Scientist: The binder covers a patch of strands and adjoining loops on the bacterial PhnB protein. The target sequence is: MTTSKPIPKGEHGITPYLIIKGADTAIQFYTRVFGAKEIGRLLMPGGVIGHAEMQIGDAKFMLAEENVEWCNTSPVTLGGTPVTIALYVDDVDATYQLALDSGATGTMPVKDEFYGLRVGVFLDPFGHKWHIMSHIEDVSFDEMQKRCDAMFA

The starting design, an 89-residue minibinder, is: MREPTLREKNQAILRDLREDVPDMEEASADNPADGAPEAARSLLDQIEAILREPDGDSRAARRRIGDLLQQYMMVYWDFYRRAGIKPRR

Co-folded model of the target and the binder:
């Protein structure tokens, strides 16, 4: 991983690696819905995507085609995932609707949350969960607590 | 012709990937501090060692191989990305 620095230039401490059934179609979905840019891909024997990297703004994530014989299985094959990836986007409403129009399943409709974010959650067609959000208001911890208390009053 | 066994499929894939290592070694000849070719070779050797175990086709062994292959692909990608040259693959 590191050659001259523990965290190379252009990398971050955490980078998600998604296993996907239909990785080429998924790259198209992430390009369309998130405006992601494909950094590149490497093919395994048989033309299967063995490794690919995508960029959304200053964030990167990786992906590869599922290989059930080697237990690299996708959420579709597993029947779920315990992970939700949080992503800041410029326009949560537009992104959410585009995701639904592109085959995603909404699990939480877009709304303003008491902590100052506009948030929506969907399951993409490949079984990965995305918590998309945008900042709408600075809310101090004290004010958050007040709002939270009022909600449960 | 019958369908290849899991072992035969794995061995064919490993053989194909191992052909890339000499190219990595040649590309890094002027950069001996770069450990990527040695890391790549080590990962493939570990996969071969698992395949030689008596339970080398078990689910546990297949999971270990999958993890090692993912690491191999990351080493391969990172090496050529840093070098600024296109891999053959």
């Amino acid at each position: 991983m590191t050659t001259s620095k523990p965290i190379p230039k252009g990398e971050h401490g955490i980078t998600p690696y998604l296993i996907i059934k239909g990785a080429d179609t998924a790259i198209q979905f992430y390009t369309r819905v998130f405006g992601a840019k494909e950094i590149g891909r490497l093919l395994m024997p048989g033309g299967v995507i063995g490794h690919a990297e995508m960029q959304i703004g200053d964030a990167k994530f990786m992906l590869a085609e599922e290989n059930v014989e080697w237990c690299n299985t996708s959420p579709v094959t597993l029947g779920g995932t315990p992970v939700t990836i949080a992503l800041y986007v410029d326009d949560v409403d537009a992104t959410y609707q585009l995701a639904l129009d592109s085959g995603a399943t909404g699990t939480m409709p877009v709304k303003d949350e008491f902590y100052g974010l506009r948030v929506g959650v969907f399951l993409d067609p490949f079984g990965h969960k995305w918590h998309i959000m945008s900042h709408i208001e600075d809310v101090s911890f004290d004010e958050m607590q007040k709002r939270c208390d009022a909600m449960f009053a | 012709m019958r369908e290849p066994t899991l072992r035969e499929k794995n061995q064919a894939i490993l053989r194909d990937l191992r052909e890339d290592v000499p190219d990595m070694e040649e590309a890094s000849a002027d950069n001996p501090a770069d450990g990527a070719p040695e890391a790549a070779r080590s990962l493939l050797d570990q996969i071969e060692a698992i395949l030689r175990e008596p339970d080398g086709d078990s689910r546990a062994a297949r999971r270990r191989i999958g993890d090692l292959l993912q690491q191999y692909m990351m080493v391969y990608w990172d090496f050529y990305r840093r070098a600024g040259i296109k891999p053959r693959r």

How do they meet?

Colleague: All structures and binding effects here are computational predictions, with no experimental measurements behind them. The binder's third helix lies across the target's strands, covering Tyr17, Leu42 and their neighbours, and reaches the loop bearing Glu69 and Trp70. Its first helix meets that same loop and the target's Pro45.

Scientist: Does the binder edit Leu6Met favour binding or disfavour it?

Colleague: Neither, the predictions suggest. In the first helix, leucine rests against the target's Glu69, and flexible methionine does the same without finding another partner. The starting design remains the current lead.

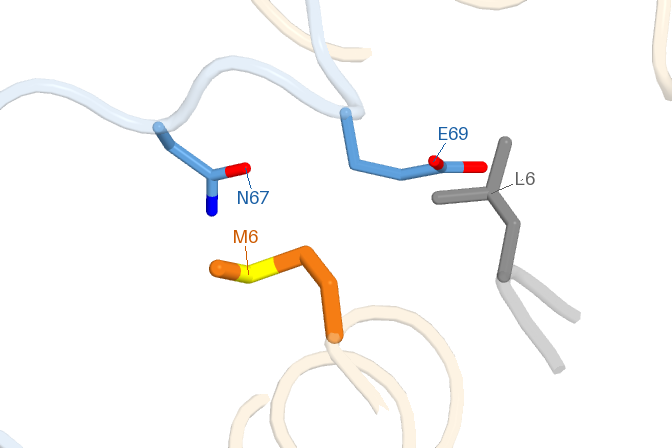
Leu6Met beside target Asn67 and Glu69, with the old binder overlaid on the new pose, the old side chain gray, the new one orange and target residues blue. Each close-up shows one of several predicted models, with close polar atoms joined by dashes; a bond that most other predictions lack is treated as absent in the text.

Scientist: If we introduced Asp16Val, should we expect the binder to improve?

Colleague: No, expect no meaningful change. Both side chains touch the target's Pro45 from the first helix, so that contact seems not to need a charge.

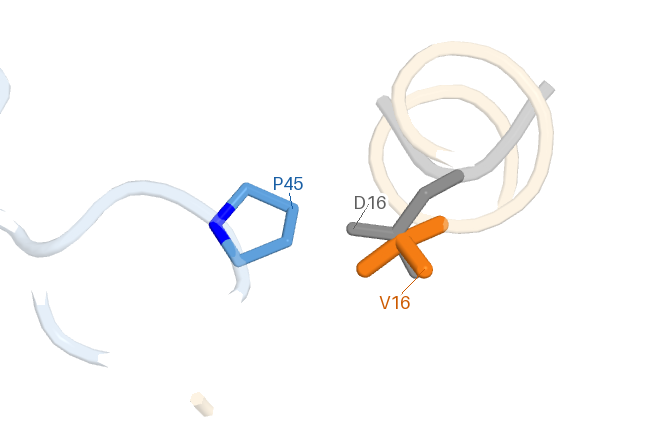
Asp16Val beside target Pro45.

Scientist: What is the expected effect of Arg62Lys?

Colleague: Essentially none is expected. This third-helix arginine hydrogen-bonds to the backbone of the target's Glu69. Lysine instead forms a salt bridge with that glutamate and touches target Trp70, apparently an even trade.

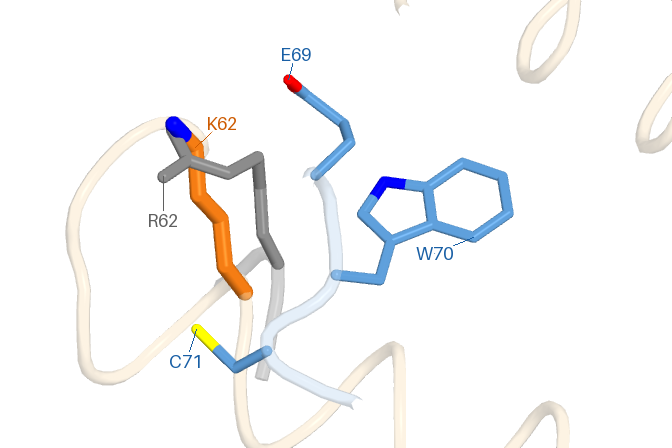
Arg62Lys with target Glu69, Trp70 and Cys71.

Scientist: In the model, does Arg62Ile+Met73Phe tighten or loosen the complex?

Colleague: It loosens the modelled complex greatly. No reliable pose emerges, so the new contacts are unknown. Isoleucine cannot make arginine's side-chain hydrogen bond, and a rigid ring may fit poorly where methionine nestles among the target's Leu42, Met44, Gly50 and His51. Either edit, or both, could be responsible.

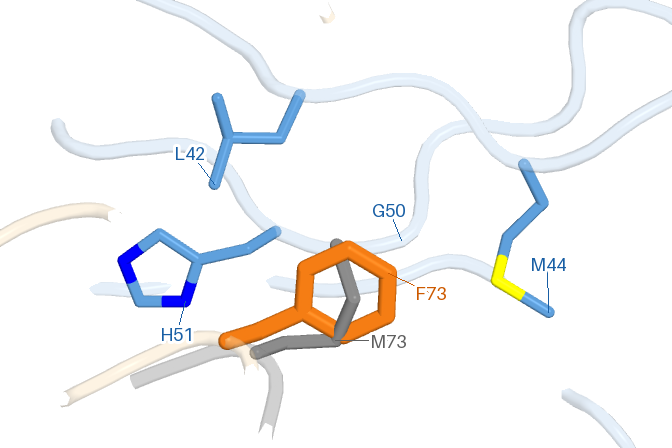
Met73Phe with target Leu42, Met44, Gly50 and His51.

Scientist: Is Gln70Leu favourable or unfavourable?

Colleague: Neither, by prediction. Glutamine in the third helix lies against the target's Tyr17. Leucine keeps that contact and adds target Ile19 and Asn72, while binder Arg59 leaves target Cys71. The wider coverage brings no net advantage.

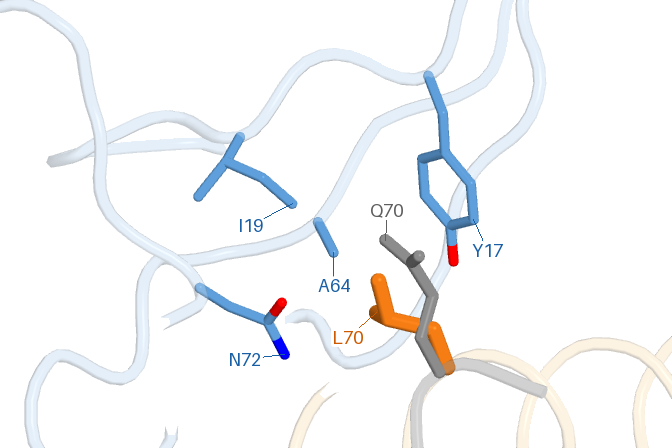
Gln70Leu with target Tyr17, Ile19, Ala64 and Asn72.

Scientist: Should we expect an improvement from Arg89Tyr?

Colleague: No, expect much the same binding. At the end of the binder's tail, arginine touches the target's Leu43, and tyrosine spreads onto Met44 and Pro45 too. Perhaps contacts from a chain end, which is often mobile, count for little.

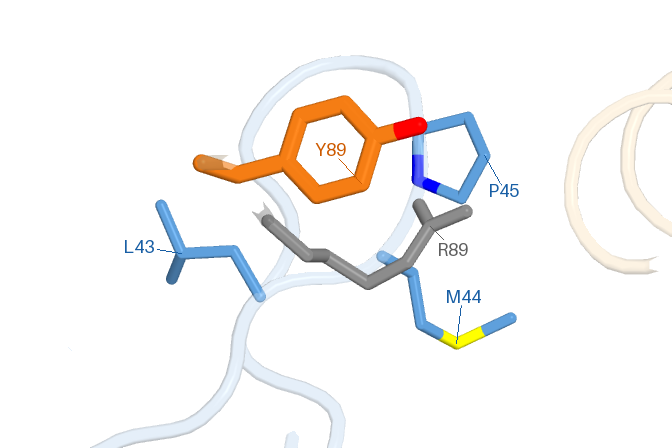
Arg89Tyr with target Leu43, Met44 and Pro45, the old binder overlaid on the new pose.

Scientist: Briefly, what should Gln70Tyr do to binding?

Colleague: It is expected to have no real effect. The ring takes over glutamine's contact with target Tyr17. Binder Arg7 gains a salt bridge to target Glu69, but binder Met74 loses Tyr17, so the shifts may cancel.

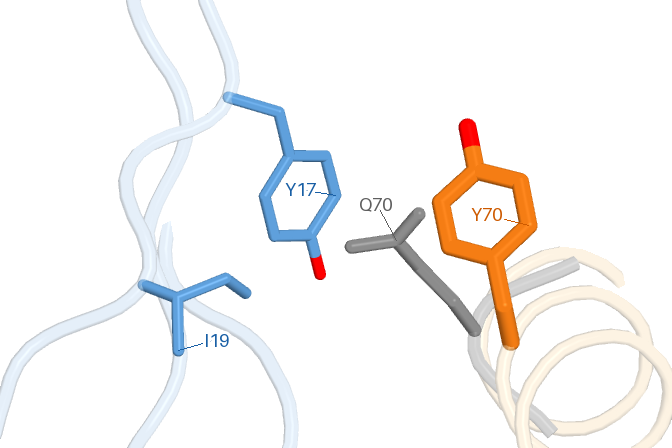
Gln70Tyr beside target Tyr17 and Ile19.

Scientist: Does Gln70Val make the complex tighter or looser?

Colleague: Neither; the modelled complex holds about as well. Valine also leans on the target's Tyr17. With glutamine, leucine, tyrosine and valine faring alike, this position looks tolerant of both size and polarity.

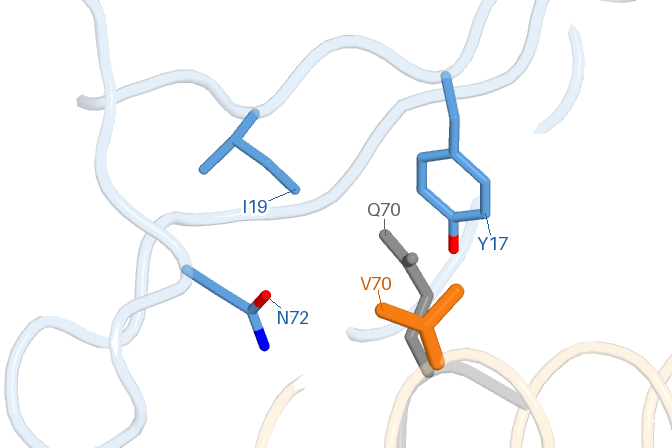
Gln70Val with target Tyr17, Ile19 and Asn72.

Scientist: Does Leu6His+Asp16Phe favour binding or disfavour it?

Colleague: Neither, it seems from the model. Histidine adds a hydrogen bond to the target's Glu69, and phenylalanine reaches target Met44 as well as Pro45. Possibly offsetting this, binder Arg62 loses its hydrogen bond, and binder Asn10 and Ile65 no longer press against target Trp70.

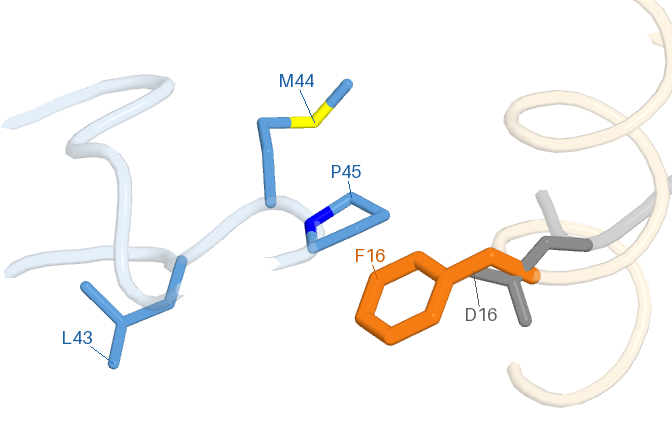
Asp16Phe with target Leu43, Met44 and Pro45.

Scientist: If we introduced Leu6Phe, should the binder improve?

Colleague: Yes, a large improvement is expected. Where leucine meets only the target's Glu69, phenylalanine also lies against Trp70, although binder Asn10 and Ile65 lose their packing there. A broad nonpolar ring suits tryptophan's flat surface, which plausibly explains the gain; neither methionine nor histidine makes that contact. This variant becomes the current lead.

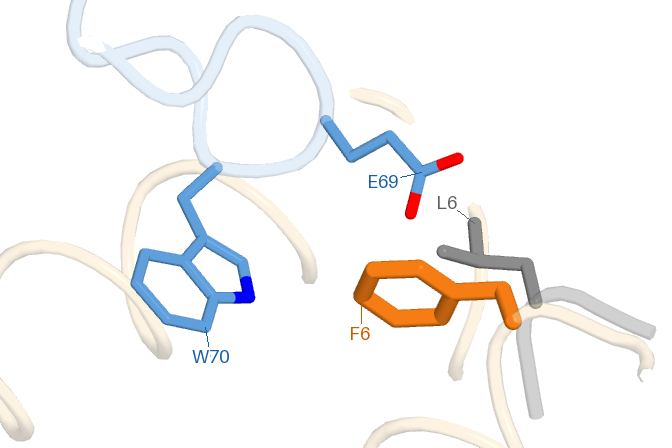
Leu6Phe beside target Glu69 and Trp70.

Scientist: On that background, what is the expected effect of Leu69Met+Tyr76Ala?

Colleague: It is expected to enhance binding. In the third helix, methionine keeps leucine's contact with target Trp70 and extends to Met44, spanning two target loops. Alanine all but gives up tyrosine's contact with target Leu42, which binder Tyr80 now meets. The longer reach or the freed space could help, but neither edit appears alone. Both pass into the current lead.

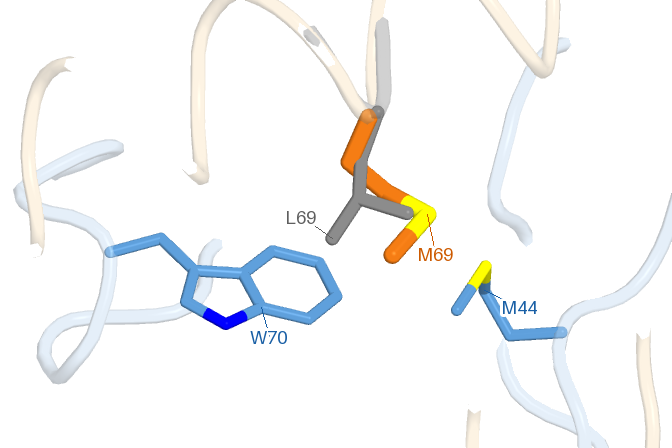
Leu69Met with target Met44 and Trp70.

Scientist: Does Met73Tyr tighten or loosen the modelled complex?

Colleague: It is predicted to loosen it. Tyrosine touches the same target residues as methionine, Leu42, Met44 and Gly50, but binder Met69 loses its contact with Met44. The stiff, hydroxyl-bearing ring may disturb a fit that a pliable chain allows. Methionine stays.

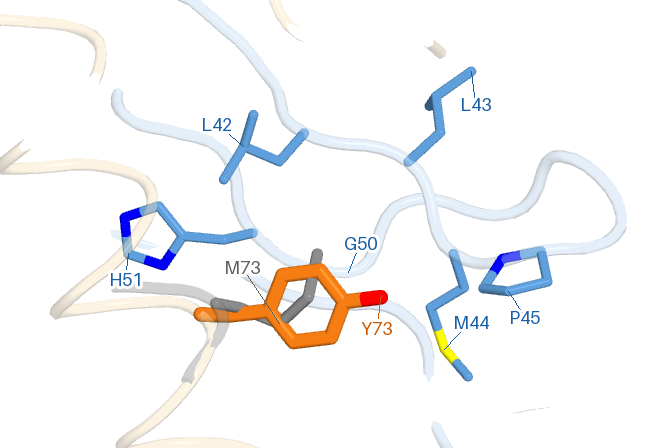
Met73Tyr among target Leu42, Leu43, Met44, Pro45, Gly50 and His51.

Scientist: Does Trp77Phe work for binding or against it?

Colleague: For it, according to the prediction. This third-helix ring still lies over the target's Gly40, Arg41, Leu42, His51 and Glu53, while giving up Ile39 and the hydrogen bond to Glu53. Those losses don't explain the gain, though a smaller ring may settle more easily on the strands. The edit joins the current lead.

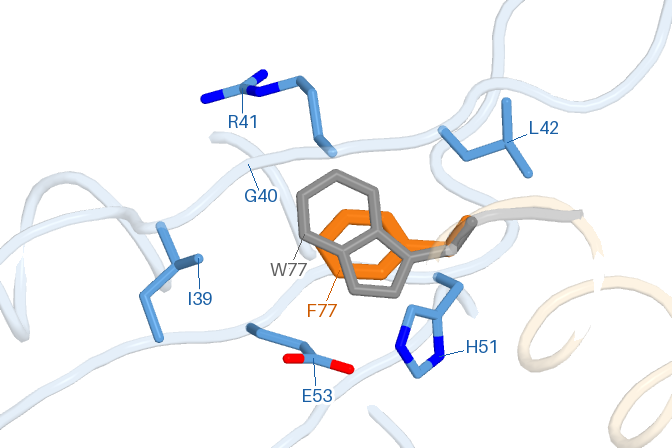
Trp77Phe among target Ile39, Gly40, Arg41, Leu42, His51 and Glu53.

Scientist: Would Arg59Tyr improve the binder?

Colleague: No, expect little difference. Arginine only grazes the target's Cys71 from the third helix. Tyrosine makes fuller contact, but that seems to add little, and the edit is not kept.

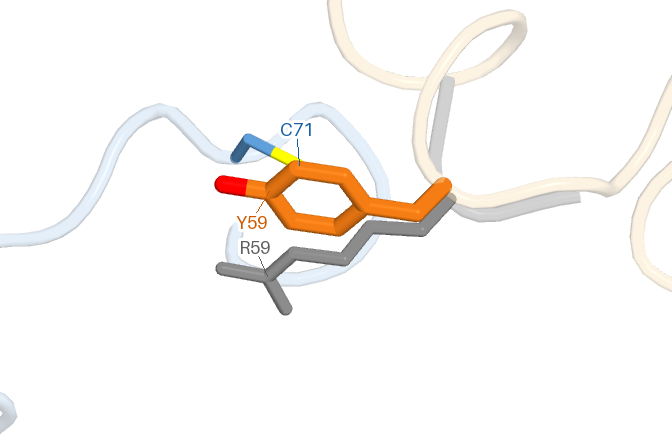
Arg59Tyr beside target Cys71.

Scientist: What effect should Ala83Asn have?

Colleague: None to speak of is predicted. Neither residue keeps steady contact with the target from this part of the third helix, so the new amide has no evident partner there.

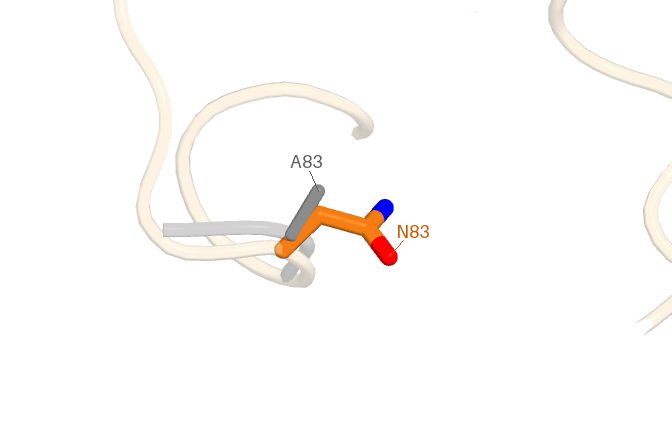
Ala83Asn, with no target residue near enough to be drawn.

Scientist: Is the complex tighter or looser with Ile13Val?

Colleague: Neither; computed binding is about level. Valine is one carbon smaller but preserves the first helix's contact with the target's Pro45, which may be all this position requires.

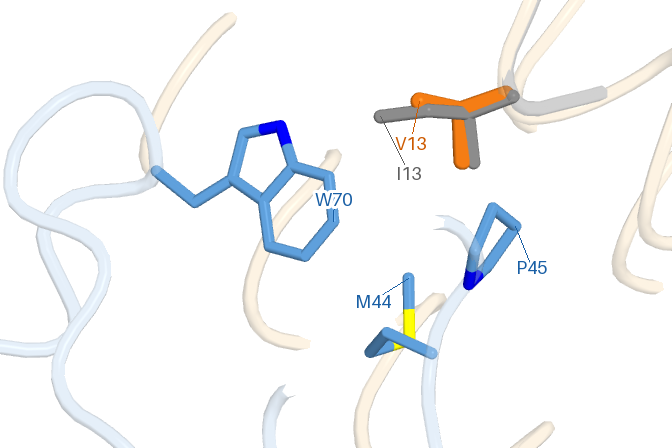
Ile13Val with target Met44, Pro45 and Trp70.

Scientist: Does Asp16Thr favour binding or disfavour it?

Colleague: Neither, in the model. Threonine sits against the target's Pro45 as aspartate does. As with valine earlier, removing the charge appears unimportant.

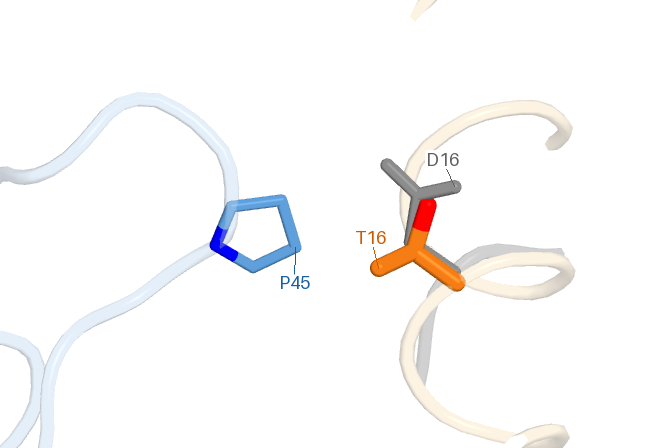
Asp16Thr beside target Pro45.

Scientist: If we introduced Met69Gln, should we expect improvement?

Colleague: No, expect no meaningful change. Glutamine, polar but similar in length, still spans the target's Met44 and Trp70, suggesting that reach matters more here than greasiness. The current lead keeps methionine.

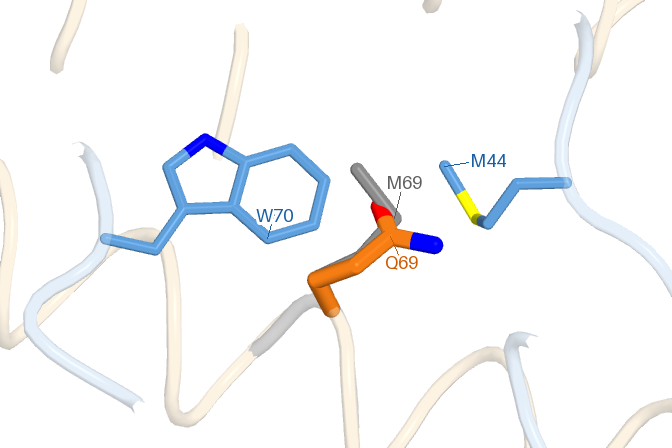
Met69Gln with target Met44 and Trp70.

Scientist: Which variant ranks best overall?

Colleague: The one carrying Leu6Phe+Leu69Met+Tyr76Ala+Trp77Phe, which has a confidently modelled interface and is predicted to bind far better than the start. Its sequence is: MREPTFREKNQAILRDLREDVPDMEEASADNPADGAPEAARSLLDQIEAILREPDGDSRAARRRIGDLMQQYMMVAFDFYRRAGIKPRR

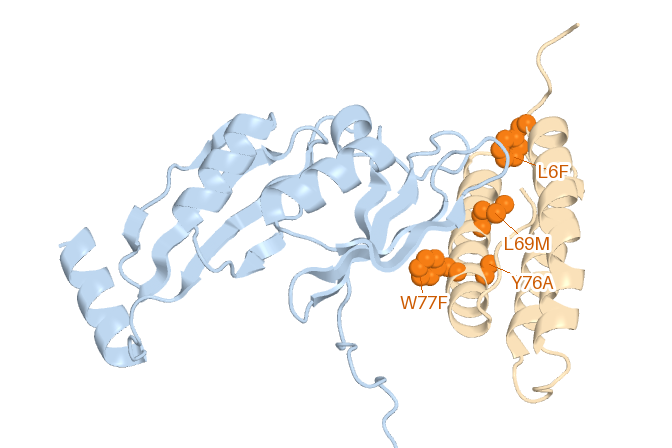
The whole final complex, with the target pale blue, the binder pale orange and side chains that differ from the start as orange spheres.

Scientist: So what does this target want from a binder?

Colleague: The predictions favour well-fitted, mostly nonpolar side chains at four binder positions. At 6, that means phenylalanine against the target's Trp70. At 69, methionine or glutamine can link target Met44 and Trp70, though methionine's gain comes only in company with alanine at 76. At 73, flexible methionine suits the surface around target Leu42 and Gly50, and at 77, phenylalanine is preferred to tryptophan over the strands.

Binder positions 13, 16, 59, 70, 83 and 89 accept the edits tried without clear benefit, and 62 takes arginine or lysine. The predictions argue against tyrosine at 73 and against pairing isoleucine at 62 with phenylalanine at 73. They also discourage choosing an edit merely because it adds a contact or hydrogen bond, since fit around the target's Trp70, Met44 and Leu42 appears to matter more.